The target, a polysaccharide lyase family 7 protein from Enterobacterales: MLNLNTWNLFTLPLNGGAAETAPDDLRLLAAVGDEARNDYLRGVSAIGNLIFWACDNPNYTDHKADLPALGAFLKHTADMARAAEFMAGHLDSLADSAGESANGKA

The starting design, a 78-residue minibinder: RSLRELGRLIGKFMSSSSPEEAERVKERIDELLDEILEEGEVSPEEIEDALYIALFIAEKSGNEDAVEVIEDLLERVQ

This is the structural model for those sequences.
Amino acid sequence: MLNLNTWNLFTLPLNGGAAETAPDDLRLLAAVGDEARNDYLRGVSAIGNLIFWACDNPNYTDHKADLPALGAFLKHTADMARAAEFMAGHLDSLADSAGESANGKA
Amino acid sequence: RSLRELGRLIGKFMSSSSPEEAERVKERIDELLDEILEEGEVSPEEIEDALYIALFIAEKSGNEDAVEVIEDLLERVQ
Repeated sequence: MLNLNTWNLFTLPLNGGAAETAPDDLRLLAAVGDEARNDYLRGVSAIGNLIFWACDNPNYTDHKADLPALGAFLKHTADMARAAEFMAGHLDSLADSAGESANGKA
Repeated sequence: RSLRELGRLIGKFMSSSSPEEAERVKERIDELLDEILEEGEVSPEEIEDALYIALFIAEKSGNEDAVEVIEDLLERVQ
């Protein structure tokens, strides 16, 4: 059984396994991609809000260590959101193609 | 939104059953890329990253026509 998760969202197309996957599963995996993209962006927004309040706290003094780490994390997270968005579209098209082949359509 | 459609059209190109369909899809991809670049919501660097994912998939699949199309798209954004 195909696990509908972020791991398979990327590895399935890269390993050629999408051709052996049912159209409904490909569409569900595309929905995982849409959800992941949205969750990544919501998380970035929430972290920005937390940073705003942390900087208002005079007891917070770890800026020099935390900001570079957060910058790297946020960059990678945004990159993953874009990749998930692209892959969701890609998987939907593969599901369309697989469904057409199964039905014998042109 | 725009990257989702780009992924969909590239997947459709790779799945095309005829040269006529492939050419129509390629025209749609070119038009979409023009729109994305004009809108400016997605930077050329971000488009380039998505295209490298597509390139890896096309190369792994042995789809030489898709590789050529994606490489041409990369030249437009690099």

The site is mostly helical, taking in the target's stretch from Arg82 to Ser97 and a neighboring patch around Leu14. The binder meets it with its first and third helices. Every structure and binding outcome here is computed, not measured. Each mutant is built on the current lead, the best design so far, and compared with it.

## Position 54

Ala54, in the binder's third helix, rests against the target's Phe86. Should we prioritize swapping alanine 54 to serine? No, predicted binding falls, so the starting design stays. The mutant has no reliable docked structure, but a polar hydroxyl probably sits poorly beside an aromatic ring.

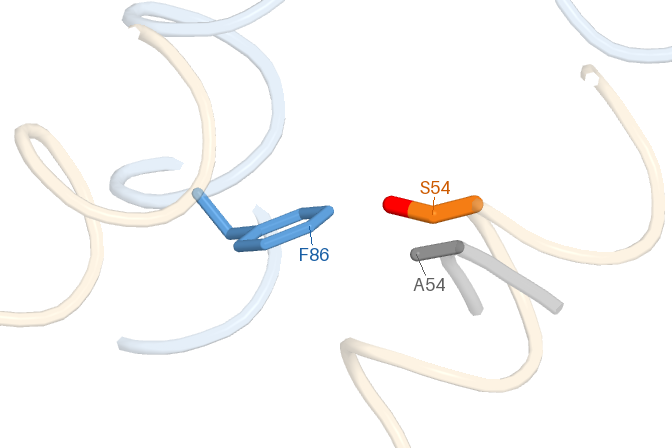
Alanine 54 to serine beside the target's Phe86, with the old side chain gray, the new one orange and target residues blue. Here and below, any dashes link polar atoms that lie close in one sampled model; the text goes by what most predictions agree on, which may be fewer bonds.

## Position 13

The binder's Phe13, in the first helix, makes no lasting contact with the target. Briefly, how does phenylalanine 13 to leucine affect binding? It improves it in the model, and this becomes the current lead.

Leu13 doesn't engage the target either. Elsewhere, the binder's Gly11 gains a backbone hydrogen bond with the target's His90, while Ala54 loses touch with Phe86. The smaller side chain may let the binder's helices settle differently.

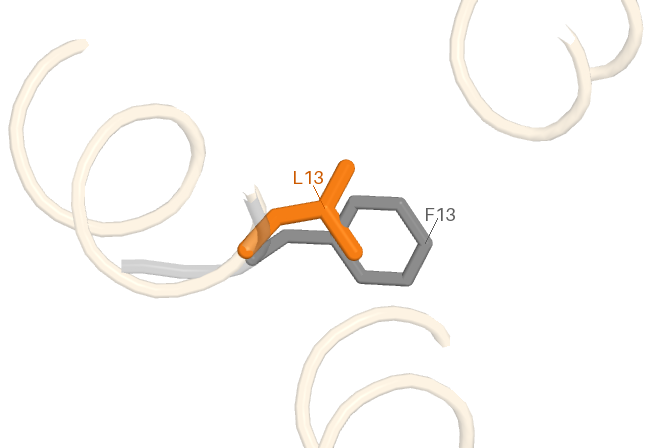
Phenylalanine 13 to leucine, with no target residue near enough to draw.

## Positions 2 and 3

The binder's Ser2 hydrogen-bonds to the target's Glu85, and Leu3 lies against Arg82 and Glu85. What do serine 2 to alanine and leucine 3 to tyrosine do together? They weaken predicted binding and are dropped.

Tyr3 adds the target's Phe86 to its neighbors, but Ala2 only grazes Glu85. The lost hydrogen bond or the bulkier ring could be responsible.

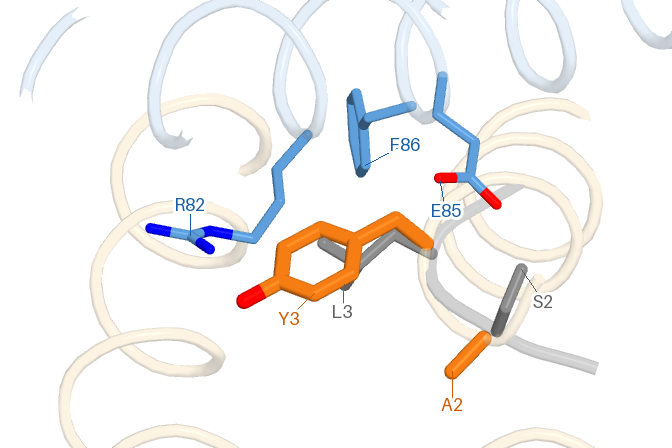
Serine 2 to alanine and leucine 3 to tyrosine, with the target's Arg82, Glu85 and Phe86.

## Positions 12 and 50

The binder's Lys12 has a backbone hydrogen bond with the target's Ser93, and Ala50, in the third helix, touches Phe86. Is there any benefit from lysine 12 to glutamine with alanine 50 to isoleucine? Yes, a large predicted one, and both swaps join the current lead.

Gln12 keeps the same bond, while Ile50 reaches the target's Arg82 as well as Phe86. A larger hydrophobic side chain plausibly fills space that alanine leaves empty, though this mutant alone can't divide the credit.

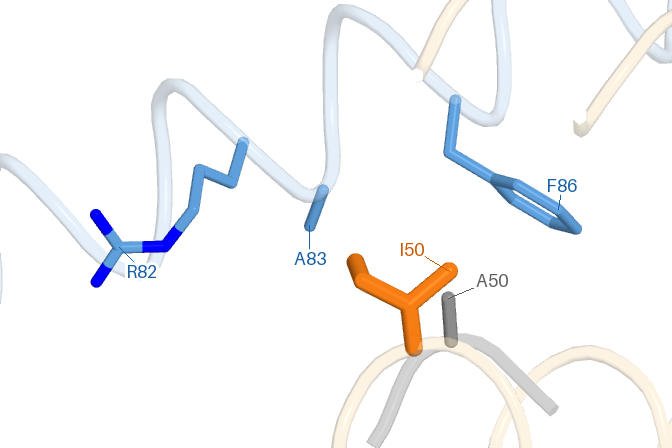
Alanine 50 to isoleucine, with the target's Arg82, Ala83 and Phe86.

## Position 38

Glu38 sits in the binder's second helix, with no stable target contact. Is glutamate 38 to alanine worth prioritizing? Not particularly. Predicted binding is unchanged, and Glu38 stays. Alanine makes no contact either, so this charge appears dispensable.

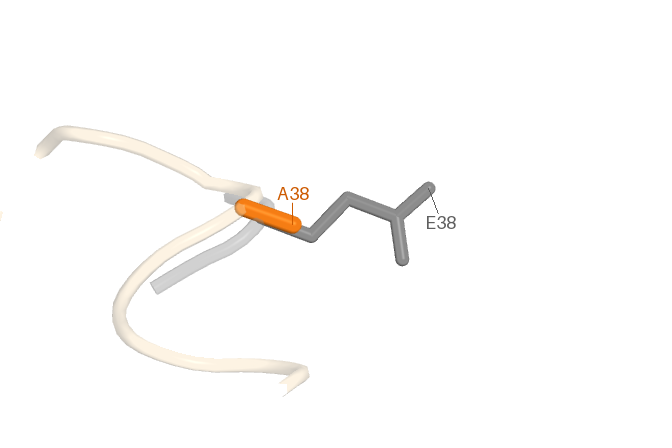
Glutamate 38 to alanine, with no target residue close enough to show.

## Position 11

The binder's Gly11 has that backbone hydrogen bond with the target's His90. In short, what comes of glycine 11 to alanine? No real effect is predicted, and glycine stays.

Ala11 nestles against the target's His90, Ser93 and Leu94, and the binder's Ser2 gains a backbone hydrogen bond with Glu85. However, hydrogen bonds from the binder's Gln12 to Ser93 and Ser15 to Ser97 disappear. Gains and losses seem to cancel.

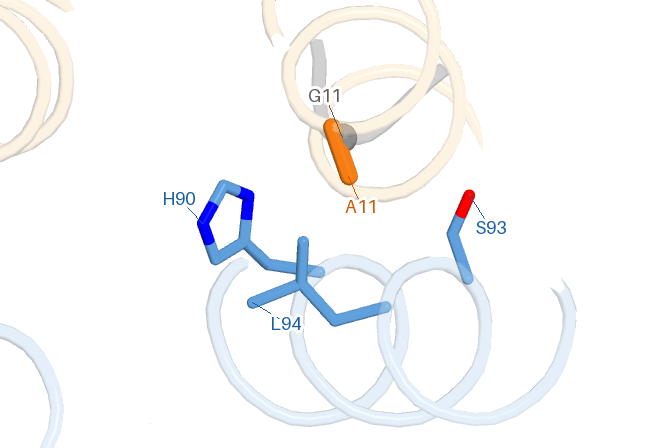
Glycine 11 to alanine, with the target's His90, Ser93 and Leu94.

## Position 12

The binder's Gln12 meets the target's Ser93 through a backbone hydrogen bond. What does changing glutamine 12 to lysine do? Nothing notable: modelled binding holds steady, and Gln12 remains.

Lysine keeps the bond, though the binder's Arg8 loses its salt bridge to the target's Asp96. Since undoing this half of the earlier pair costs so little, Ile50 likely accounts for that large gain.

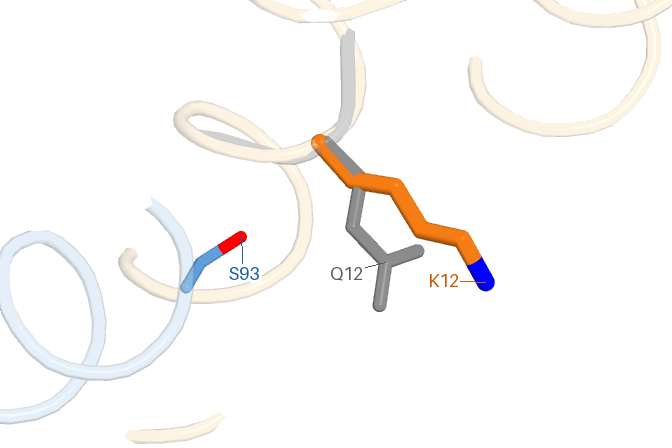
Glutamine 12 to lysine beside the target's Ser93.

## Positions 6 and 46

The binder's Leu6 leans on the target's Phe86, while Glu46 lies along Arg82 and forms a salt bridge with it. Any benefit from leucine 6 to proline plus glutamate 46 to phenylalanine? None. The pair is a predicted liability and is discarded.

Pro6 still touches Phe86, and Phe46 contacts the target's Asp79 and Arg82, but the salt bridge is gone. Contacts shift around the binder's first few residues, and Ile50 loses Arg82. Proline tends to distort helices, so either swap could be at fault.

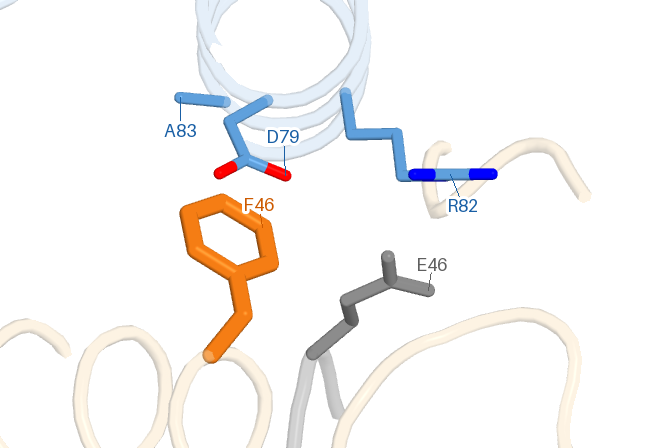
Glutamate 46 to phenylalanine, with the target's Asp79, Arg82 and Ala83.

## Positions 46 and 56

The binder's Glu46 pairs with the target's Arg82, and Phe56 covers the target's Leu14. Should glutamate 46 to tyrosine with phenylalanine 56 to serine be a priority? No, computed binding drops, and neither is kept.

Tyr46 touches the target's Asp79 and Arg82 and hydrogen-bonds to the backbones of Asp79 and Ala83, while Ser56 scarcely reaches Leu14. Again the salt bridge and Ile50's contact with Arg82 vanish. New contacts apparently don't make up for lost charge pairing and hydrophobic cover, though the two swaps can't be separated.

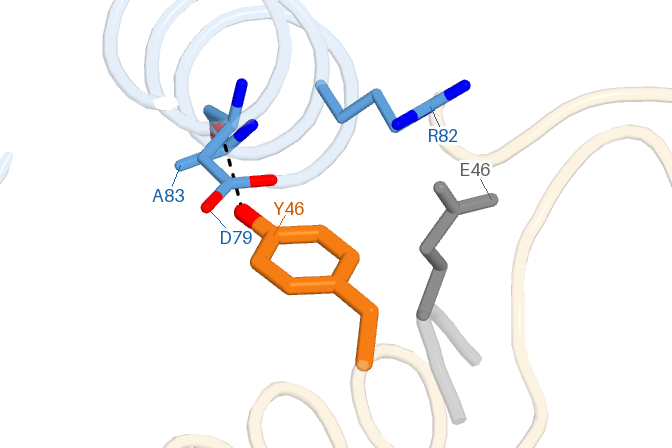
Glutamate 46 to tyrosine, with the target's Asp79, Arg82 and Ala83.

## Position 3

The binder's Leu3 sits against the target's Arg82 and Glu85, with a backbone hydrogen bond to the latter. Briefly, how does leucine 3 to alanine fare? It impairs predicted binding, so leucine stays.

Ala3 touches Arg82 and Phe86 but lets go of Glu85. The binder's Arg4 also loses its backbone bond with Glu85, and Arg8 its salt bridge to Asp96. Leucine's size and shape may help seat the start of this helix.

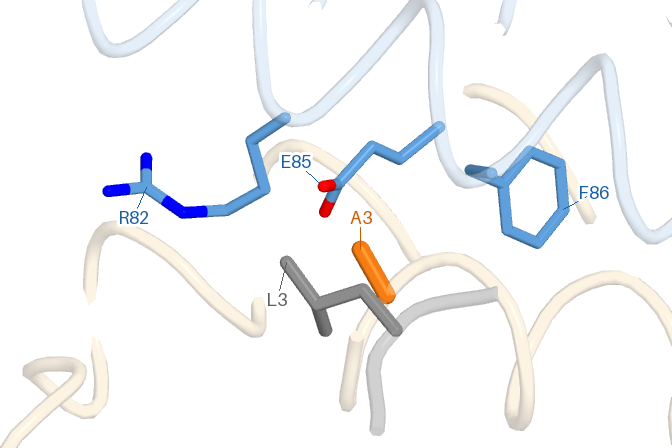
Leucine 3 to alanine, with the target's Arg82, Glu85 and Phe86.

## Position 1

Arg1, at the binder's tip, has a backbone hydrogen bond with the target's Glu85 and sits near the like-charged Arg37. What does arginine 1 to lysine do? Little, by prediction, so arginine is retained. Lys1 keeps the bond and no longer crowds Arg37, suggesting that this repulsion costs little.

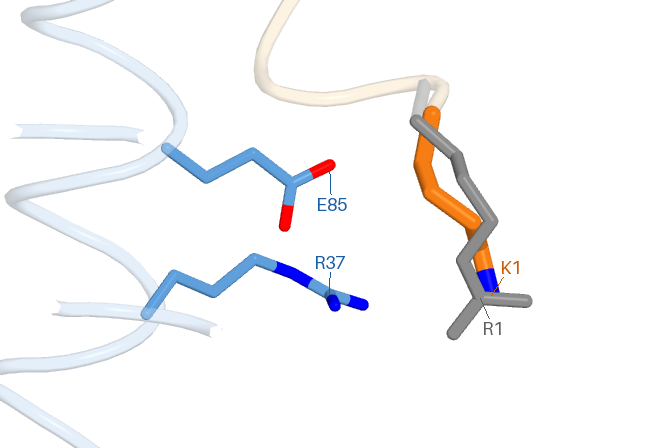
Arginine 1 to lysine, with the target's Arg37 and Glu85.

## Position 57

Ile57, in the binder's third helix, contacts the target's Pro13, Leu14 and Met87. Any benefit from isoleucine 57 to leucine? Yes, binding is predicted to improve, making this the current lead.

Leu57 keeps all three partners and adds the target's Phe86 and His90, and the binder's Met14 now reaches His90 too. Leucine is the same size but branches farther from the backbone, which likely fits this largely hydrophobic pocket better.

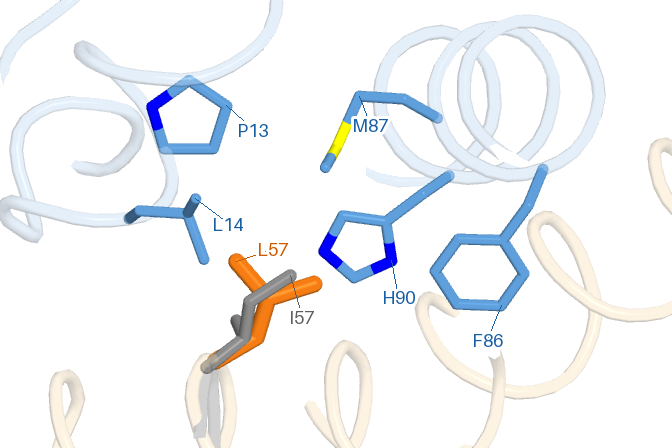
Isoleucine 57 to leucine, with the target's Pro13, Leu14, Phe86, Met87 and His90.

## Position 39

Glu39, in the binder's second helix, has no consistent partner on the target. Should we prioritize glutamate 39 to serine? There's no particular reason to, as expected binding is unchanged. Serine also stays clear of the interface and isn't carried forward.

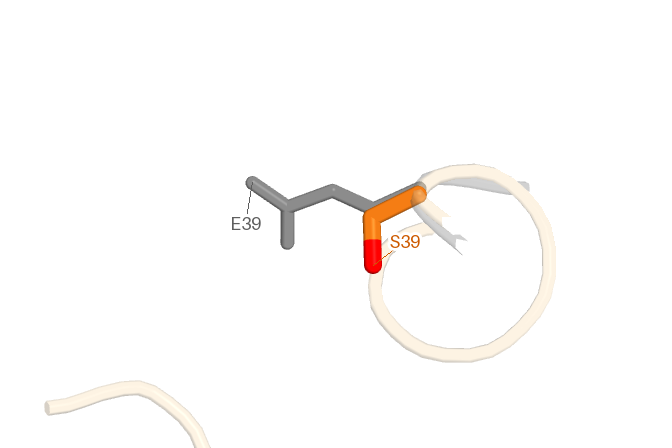
Glutamate 39 to serine, with no target residue in drawing range.

## Position 7

Gly7, in the binder's first helix, has a backbone hydrogen bond with the target's His90. In brief, what about glycine 7 to serine? It severely impairs predicted binding, and glycine stays.

No dependable complex emerges, so there are no new contacts to inspect. The helices probably approach so closely here that even serine doesn't fit.

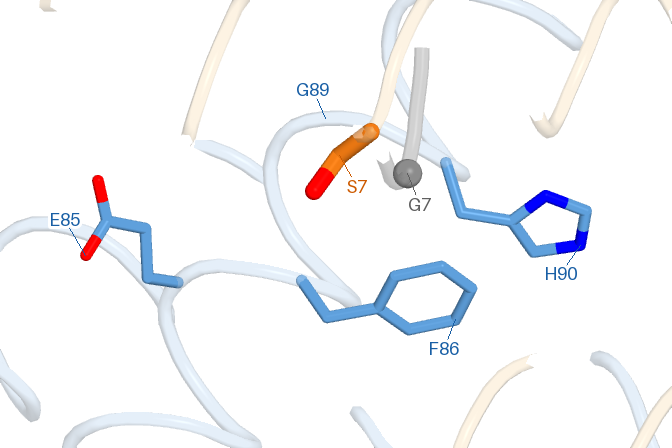
Glycine 7 to serine, with the target's Glu85, Phe86, Gly89 and His90.

## Position 2

The binder's Ser2 now has a backbone hydrogen bond with the target's Glu85. What does serine 2 to threonine do? Predicted binding holds steady, and serine remains. Thr2 only brushes Glu85, so that bond appears to contribute little.

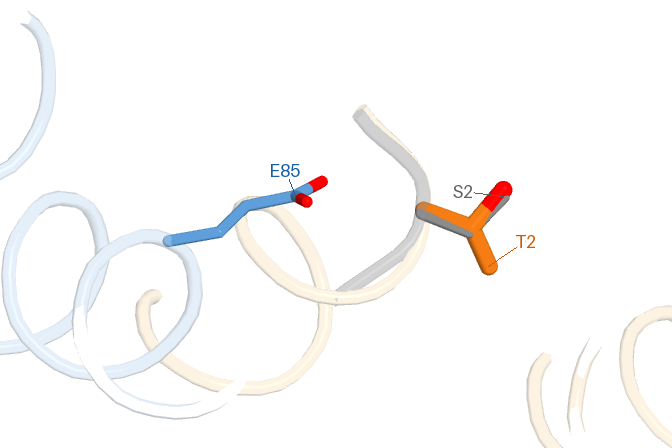
Serine 2 to threonine beside the target's Glu85.

## Positions 3 and 57

The binder's Leu3 contacts the target's Arg82 and Glu85, while Leu57 touches Pro13, Leu14, Phe86, Met87 and His90. Any benefit from leucine 3 to phenylalanine with leucine 57 to phenylalanine? None. The predicted loss is large, and both leucines stay.

Phe3 keeps its neighbors, but it and the binder's Arg4 lose their backbone bonds with Glu85. Phe57 loses Phe86 and His90, and the binder's Met14 also parts from His90. One ring or both may be too bulky for close packing.

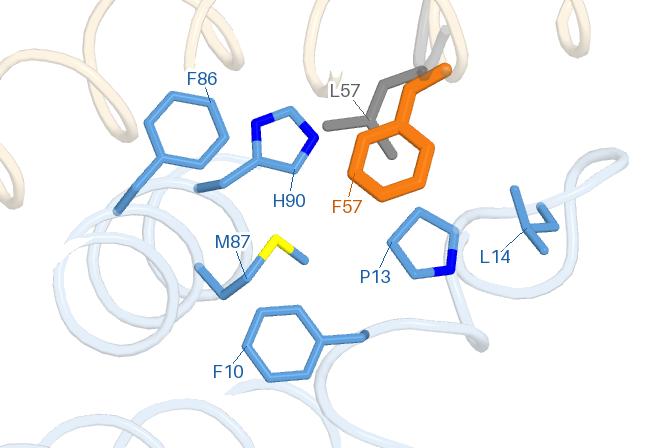
Leucine 57 to phenylalanine, with the target's Phe10, Pro13, Leu14, Phe86, Met87 and His90.

## Position 5

Glu5, in the binder's first helix, makes no persistent target contact. Is glutamate 5 to aspartate one to prioritize? Not especially. Modelled binding is about the same, and glutamate stays. Aspartate keeps the charge and likewise finds no partner.

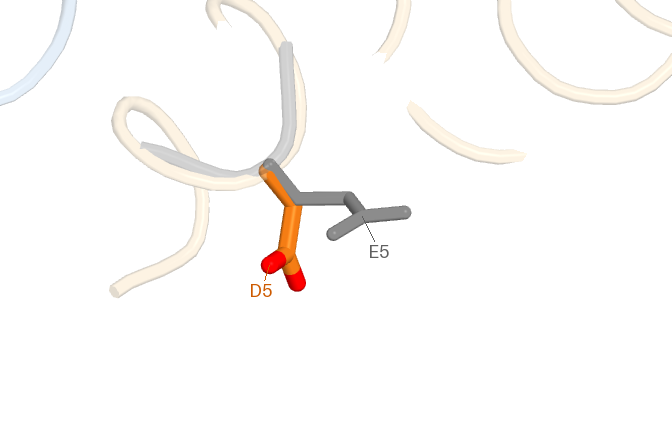
Glutamate 5 to aspartate, with no target residue near enough to show.

## What this target wants

The best design overall carries Gln12, Leu13, Ile50 and Leu57: RSLRELGRLIGQLMSSSSPEEAERVKERIDELLDEILEEGEVSPEEIEDILYIALFLAEKSGNEDAVEVIEDLLERVQ

Its interface is confidently modelled, and it is predicted to bind far better than the starting design.

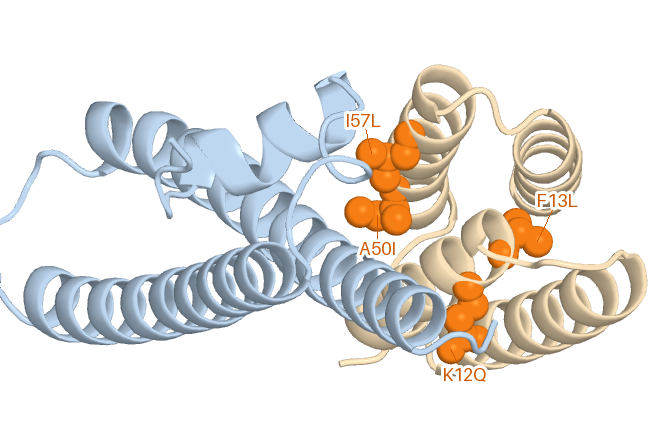
The final complex, with the target pale blue, the binder pale orange and side chains that differ from the start as orange spheres.

The predictions favor a close-fitting hydrophobic surface around the target's Phe86, supplied by the binder's Leu6, Ile10, Ile50, Ile53, Ala54 and Leu57. Isoleucine at 50 and leucine at 57 have the clearest support, with Leu57 and Phe56 also covering the target's Leu14. Away from the interface, leucine is preferred to phenylalanine at 13.

Along the first helix, the models favor leucine at 3 and glycine at 7, while 11 tolerates alanine. Salt bridges frame this core: binder Arg4 with target Asp34 and Asp92, Arg8 with Asp96, and Glu46 with Arg82. Binder positions 1, 2, 5, 12, 38 and 39 each accept a swap with little predicted change.

The predictions argue against serine at 7 or 54 and alanine at 3. Aromatic rings at 3, 46 or 57, proline at 6 and serine at 56 also look unfavorable, though each appears only alongside a second swap.